A binder for this site on a putative DNA repair protein from a viral metagenome has to cover mixed chemistry: largely helical surface where phenylalanines and methionines lie among charged and polar groups, with a loop alongside. The candidate is a 114-residue nanobody, numbered sequentially like the target rather than by an antibody scheme. All structures and binding outcomes here are computed, not measured.

Target sequence: MRIQKKEENVKIFWRDLVSGKFARMVGESSEGENLHSSADAYNMLKPITMGHPDIEKMYGIYLDRKNKIIGFSVLASGTLSASAVYPREVIKECLSKQAAAIILAHNHPSQDTTPSLEDQRLTRDLTMSLRLVGIDLLDHIIIGNGYFSFADDGRIKSFLADYDSIFTHWRQ

Starting nanobody: QVQLVETGGGLVQPGGSLRLSCTASGFTFSKYWMTWYRQAPGKQRELVAVIGRTNDQTNYTDSVRGRFTISRDNTKNMVYLQMNSLKPEDTAVYYCNVFGKNSWGQGTQVTVSS

Modelled complex:
């Protein structure tokens, strides 16, 4: 009975985390903080992902031009959260918060941080669409046992180079 | 302005115990969740434990579950980490943190070796 009640209390605690209550608390706690690295974002978000070990969720961290956090939201939840994120909704959130930049993050329930094809497609699409409207996608972080960073792996820079090559024809 | 001061680290033999303390100021401590992280040289800082507003709201990373206990005293604005059955792989600098913030203290060194 004592072990069962302690486990029940832990389950109730993590249910509150999954319900989005804790995402709101992260948003309120993180405003004004600076992120200097992908590791900073990972460390800030890892505790939240412990509340939904079996559920993939996509988060947005919104930043001003000085890279200070000005907002936080849950963008999608479910097995294929990357395919449920639409550029128009991300742009809408960024504009409503007056964000100059955004960092995306999501967890893999498998704990494997390897990006899926959908993760790569979303990140490329958002890098380019946000650039068109003057907003920077600084990174996309996949959380598991450790993390994968699209920025650290050079993929954000690669997508921006692709973007620039599309428009080089017109600038010459 | 958030201030966090970690104490209680030291050198201990494998199988030994230490109790870390974190004194918090500059915010309404009782409203916020608290965390402990650790960082070994050359490694990423990793989450160790999290505590909600009350002592029955805890969770741990798998490598420390059953050995470490996080607790808090809202009247003293303190959070603790009781570390039992220490192993050499627990050697790291330990940091407390406010859930969702990116403000870090200097941490406290824990060294587990014979």
């Amino acid at each position: 009975m004592r072990i069962q009640k302690k486990e029940e209390n832990v389950k109730i605690f993590w249910r509150d985390l999954v319900s989005g209550k804790f995402a709101r608390m992260v948003g309120e706690s993180s405003e004004g903080e600076n992120l200097h690295s992908s590791a900073d974002a990972y460390n800030m978000l890892k505790p939240i992902t412990m509340g939904h070990p079996d559920i993939e969720k996509m988060y947005g961290i919104y930043l001003d031009r000085k890279n200070k956090i000005i907002g936080f939201s849950v963008l999608a939840s479910g097995t294929l959260s990357a395919s449920a994120v639409y550029p128009r909704e991300v742009i809408k959130e960024c504009l409503s918060k007056q964000a100059a930049a955004i960092i995306l993050a999501h967890n893999h329930p498998s704990q494997d941080t390897t990006p899926s094809l959908e993760d790569q497609r979303l990140t490329r699409d958002l890098t380019m669409s946000l650039r068109l409207v003057g907003i920077d996608l600084l990174d996309h972080i996949i959380i598991g046992n450790g993390y994968f960073s699209f920025a650290d792996d050079g993929r954000i820079k690669s997508f921006l180079a692709d973007y620039d090559s599309i428009f080089t024809h017109w600038r010459q | 302005q958030v201030q966090l001061v970690e104490t209680g680290g030291g050198l201990v033999q494998p199988g030994g115990s230490l109790r870390l303390s974190c004194t918090a100021s500059g915010f309404t401590f009782s409203k916020y969740w608290m965390t402990w992280y650790r960082q070994a040289p050359g490694k990423q800082r990793e989450l160790v434990a999290v505590i909600g507003r009350t002592n029955d709201q805890t969770n741990y990373t798998d490598s420390v579950r059953g050995r470490f206990t996080i607790s808090r005293d809202n009247t003293k604005n303190m959070v603790y980490l009781q570390m039992n059955s220490l192993k050499p792989e627990d050697t790291a600098v330990y940091y407390c943190n406010v859930f969702g913030k990116n403000s870090w203290g200097q941490g406290t060194q824990v060294t587990v070796s014979s």

Step 1. Grafting N102L onto the starting design greatly improves its predicted grip on the target. This CDR3 asparagine hydrogen-bonds to target D40 and the backbone of target N34. Leucine gives up both bonds, keeps a backbone bond to target E33, and nestles against target S30, E33, N34 and L35. Binder Y32 also gains a hydrogen bond to target E28. Nonpolar packing along the loop appears to be worth more than the amide's bonds, and the mutation is kept.

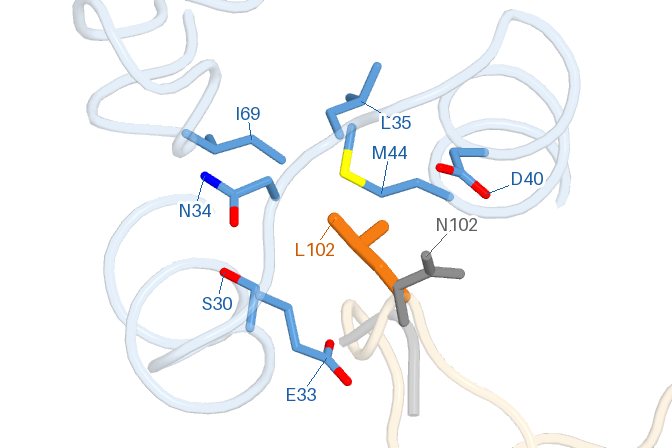
N102L beside target E33, N34, L35 and D40, with the old side chain gray, the new one orange and target residues blue. In every panel, a dashed line is a polar contact in that particular model; the description keeps to bonds found in a majority of the models.

Step 2. When G100L is introduced into the best design so far, predicted binding declines sharply. The CDR3 glycine only brushes target V26, S29, S30 and M44, and the leucine variant cannot be placed reliably. The spot may lack room for a large side chain, or the loop may need glycine's backbone freedom. Glycine stays.

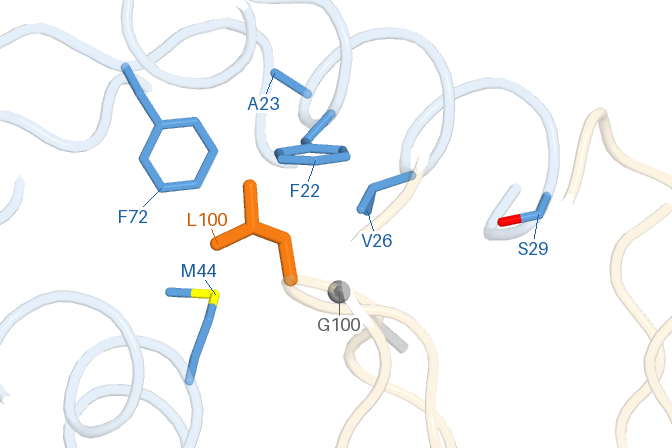
G100L near target V26, S29 and M44.

Step 3. Relative to the best design so far, L102Q seems to strongly disfavor modelled complex formation. Glutamine keeps the backbone bond to target E33 but rests against target D40, abandoning leucine's packing around target L35. A longer amide is apparently no substitute for a hydrocarbon, so leucine remains.

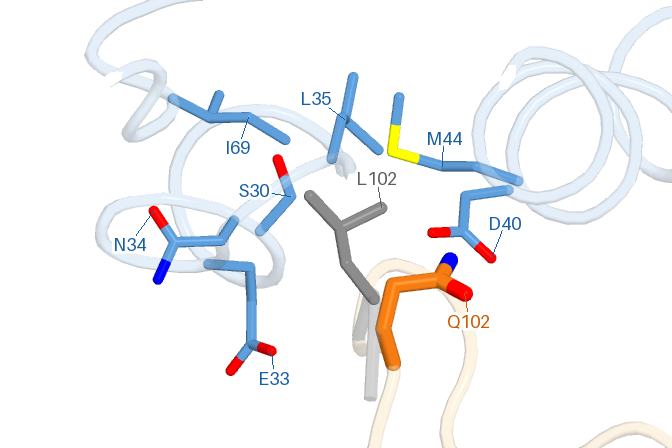
L102Q among target E33, L35 and D40.

Step 4. Benchmarked against the best design so far, the S103Y variant ranks far lower for predicted binding. This CDR3 serine hydrogen-bonds to target E33 through both backbone and side chain. Tyrosine yields no trustworthy structure, though its ring plausibly carries the hydroxyl too far out to replace serine's. The mutation is dropped.

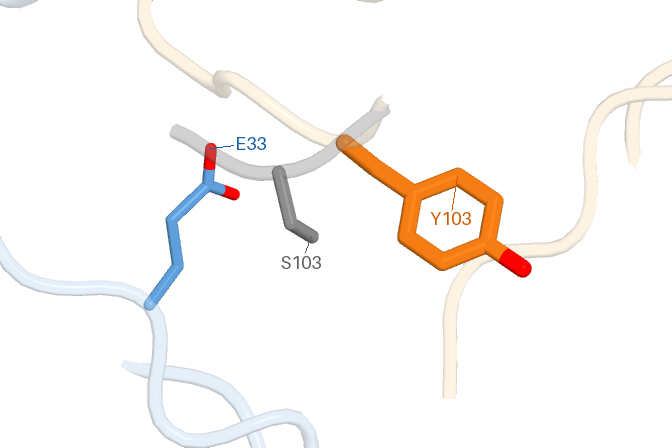
S103Y next to target E33.

Step 5. Grafting W33Y and F99I together onto the best design so far greatly tightens its predicted grip. In CDR1, tryptophan lies against target F13, L17 and M25, whereas tyrosine meets F22 and M25. In CDR3, isoleucine keeps phenylalanine's contacts with target F22 and P47 and its backbone bond to S29, while trading I48 for M25 and V26. The smaller pair may fit this hydrophobic helical patch more closely, but neither can be credited alone. Both carry forward.

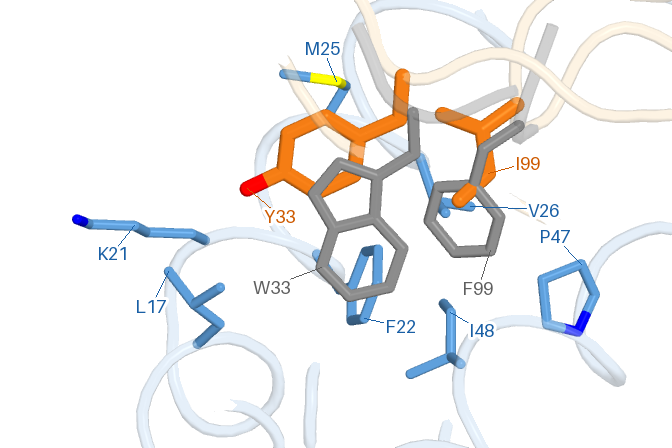
W33Y and F99I with target F22, M25, V26 and P47.

Step 6. When T58D is introduced, predicted binding holds roughly steady. The CDR2 threonine makes a backbone hydrogen bond to target W14, while aspartate finds no lasting contact. That bond seems to contribute little, and with nothing gained, threonine stays.

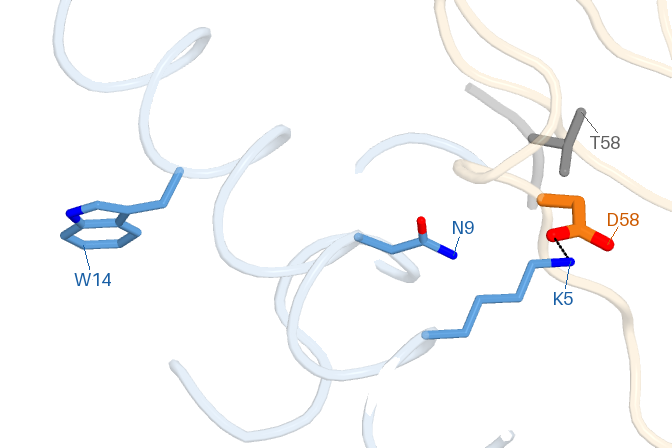
T58D near target K5, N9 and W14.

Step 7. Relative to the best design so far, K101Y is predicted to disfavor complex formation. The CDR3 lysine lies along target S29 and E33 and forms a salt bridge with the latter. Tyrosine still touches that glutamate but cannot pair with its charge, a likely reason for the decline. Binder I99 also loses contact with target M25. Lysine is retained.

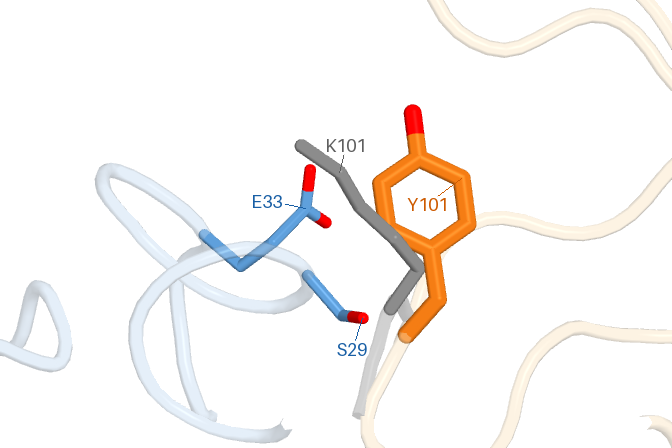
K101Y beside target S29 and E33.

Step 8. Benchmarked against the best design so far, the double reversion I99F and L102N ranks far lower for computed binding. Phenylalanine loses target F22 and M25 while picking up I48. Asparagine hydrogen-bonds to target D40 but surrenders leucine's contacts with E33, L35 and M44, and binder S103 loses its bonds to target E33. This agrees with step 1, although the cost cannot be divided between the mutations. Neither is kept.

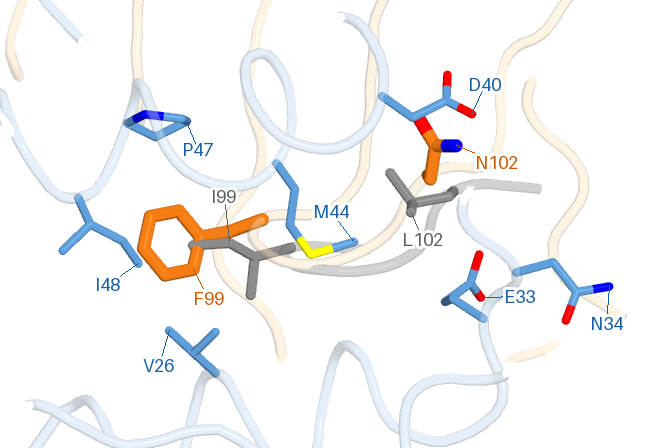
I99F and L102N with target V26, E33, D40 and I48.

Step 9. Grafting Y33V onto the best design so far leaves its predicted grip about unchanged. Valine holds on to target M25 but no longer reaches F22. Binder I99 also loses target F22, yet gains I48, and binder T35 meets target P47. Such repacking may make up for the missing ring. Tyrosine stays.

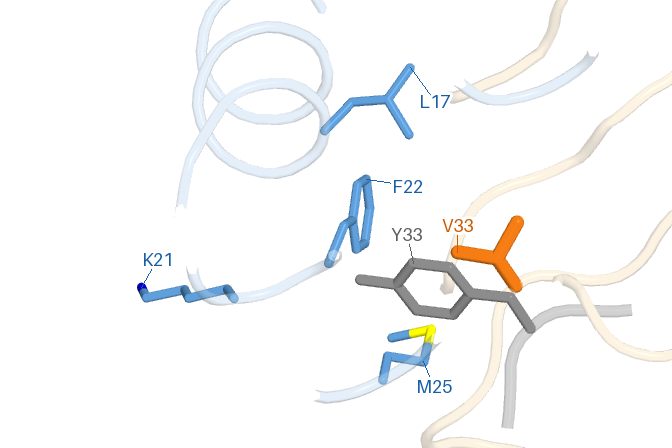
Y33V facing target F22 and M25.

Step 10. When T58W is introduced, modelled binding stays about level. Like aspartate, tryptophan loses the backbone bond to target W14 and makes no persistent contact. Two such different replacements suggest that this side chain matters little to the interface. Threonine is retained.

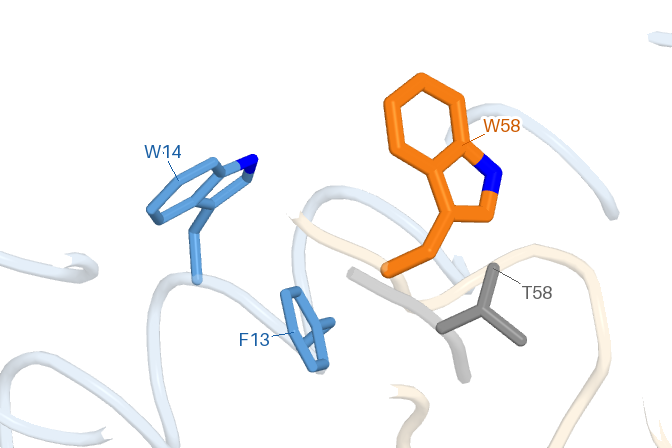
T58W near target F13 and W14.

Step 11. Relative to the best design so far, Q57M seems to leave predicted complex formation essentially unaffected. The CDR2 glutamine rests on target F13, whereas methionine merely grazes target K21. New contacts elsewhere, from binder Y33 to target K21 and binder Q44 to target Y147, bring no net gain. The mutation is set aside.

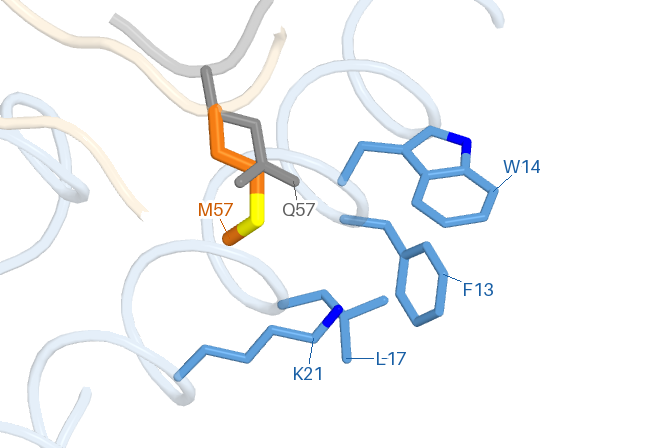
Q57M with target F13, L17 and K21.

Step 12. Benchmarked against the best design so far, the Q57Y variant ranks higher for predicted binding. Tyrosine preserves the contact with target F13 and extends to N9, one helical turn away. A flat, rigid ring may cover this surface better than flexible glutamine or methionine. Binder T35, R53 and I99 also gain contacts with target P47, M25 and I48, respectively. The mutation carries forward.

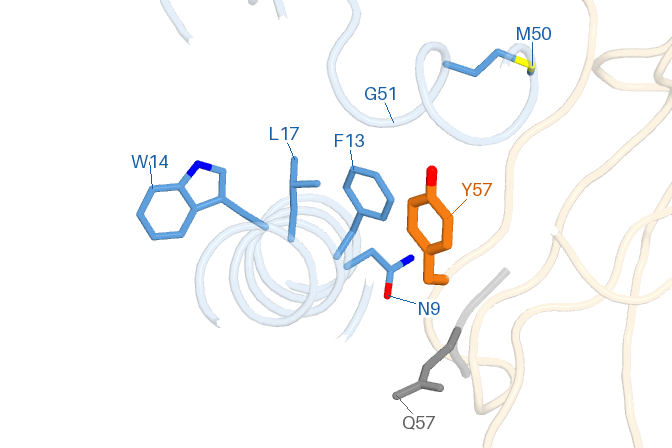
Q57Y with target N9, F13 and W14.

Step 13. Grafting D56G onto the best design so far makes little difference to its expected grip. The CDR2 aspartate touches target I12 and makes a backbone hydrogen bond to target N9, which glycine only skims. These contacts appear dispensable, but aspartate stays for want of any gain.

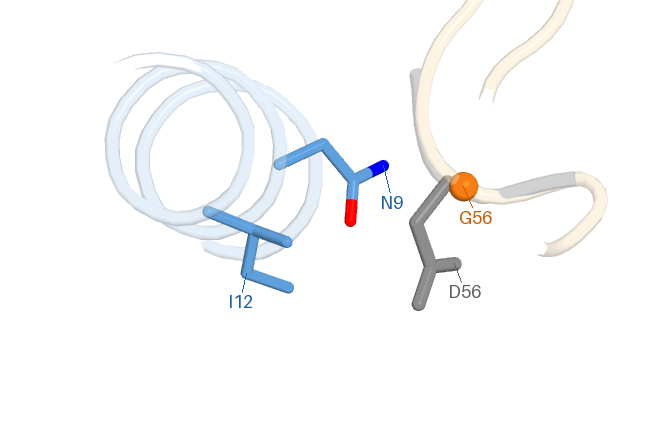
D56G beside target N9 and I12.

Step 14. When Y33F and G100I are introduced together, predicted binding falls steeply. In the current model, binder Y33 contacts target F13, F22 and M25 and hydrogen-bonds to D16; phenylalanine keeps only F22 and M25. Isoleucine presses against target S29, S30 and E33, the nanobody shifts, and binder Y32 loses target M25 and E28. Bulk at binder position 100 is the likelier cause, given step 2 and the tolerance of Y33V, but this step does not isolate it. Both are dropped.

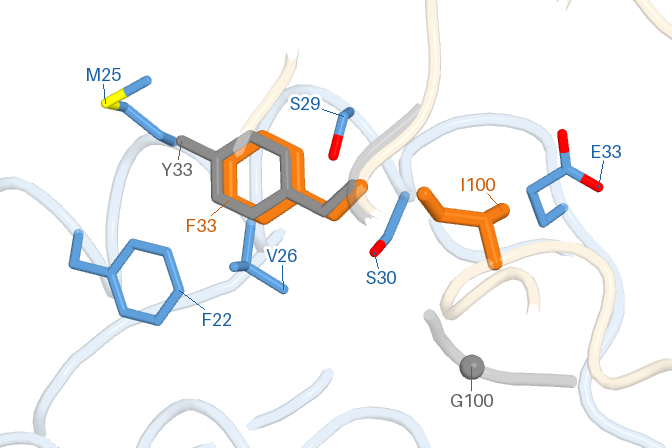
Y33F and G100I near target F22, M25, S29 and E33, with the old binder laid onto the new pose.

Step 15. Relative to the best design so far, which now includes Y57, the pair I99F and L102N is predicted to strongly disfavor complex formation. Phenylalanine keeps all of isoleucine's contacts this time and adds target V26. Asparagine regains hydrogen bonds to target N34 and D40 but lacks leucine's packing against E33, L35 and M44. The contacts point toward binder position 102, without excluding a cost at 99. Neither mutation is kept.

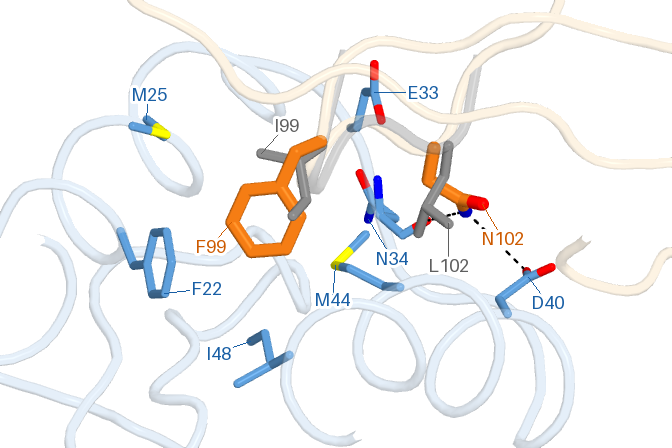
I99F and L102N with target F22, M25, N34, D40 and M44.

Step 16. Benchmarked against the best design so far, the variant with N59S and I99R ranks far lower for predicted binding. Binder N59, in CDR2, lies against target M50 and hydrogen-bonds to its backbone, while binder I99 sits among target F22, M25, P47 and I48. No dependable structure emerges for the variant. Burying arginine's charge in that nonpolar patch is probably costly, and serine may be too short to replace asparagine. Both are discarded.

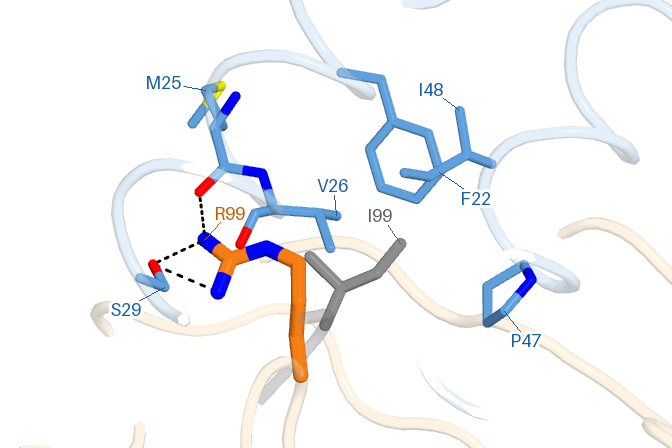
I99R among target F22, M25, P47 and I48.

The best design overall comes from step 12 and carries W33Y, Q57Y, F99I and N102L. It is predicted to bind far better than the starting nanobody, with a confidently modelled interface.

Final nanobody: QVQLVETGGGLVQPGGSLRLSCTASGFTFSKYYMTWYRQAPGKQRELVAVIGRTNDYTNYTDSVRGRFTISRDNTKNMVYLQMNSLKPEDTAVYYCNVIGKLSWGQGTQVTVSS

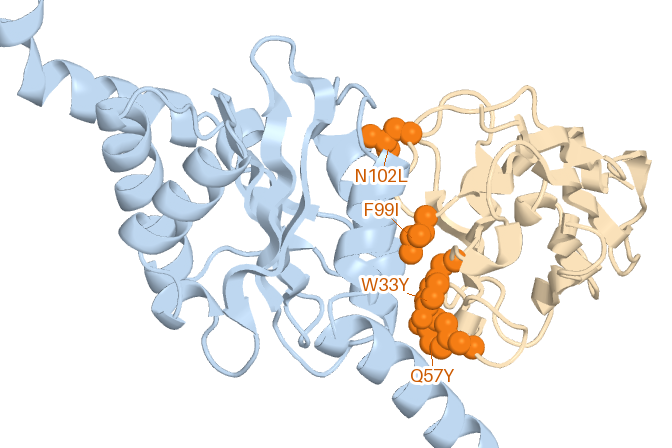
The whole final complex, with the target pale blue, the binder pale orange and side chains that differ from the start as orange spheres.

The predictions favor a binder whose CDR3 joins nonpolar packing to a polar hold on target E33. Leucine at binder position 102, against target L35 and M44, has the clearest support, and binder K101 and S103 supply a salt bridge and hydrogen bonds to the glutamate. Glycine is favored at binder position 100. Isoleucine at 99 appears to suit the patch around target F22, M25 and P47, though it is never tested alone.

Outside CDR3, the predictions favor tyrosine at binder position 57, over target N9 and F13. Binder position 33 accepts tyrosine or valine, and 56 and 58 tolerate the replacements tried. Binder Y32 and framework Y37, R45 and L47 add modelled contacts whose importance is untested. The choices to avoid on the binder are amides at 102, bulk at 100, tyrosine at 101 or 103, and probably a charge at 99.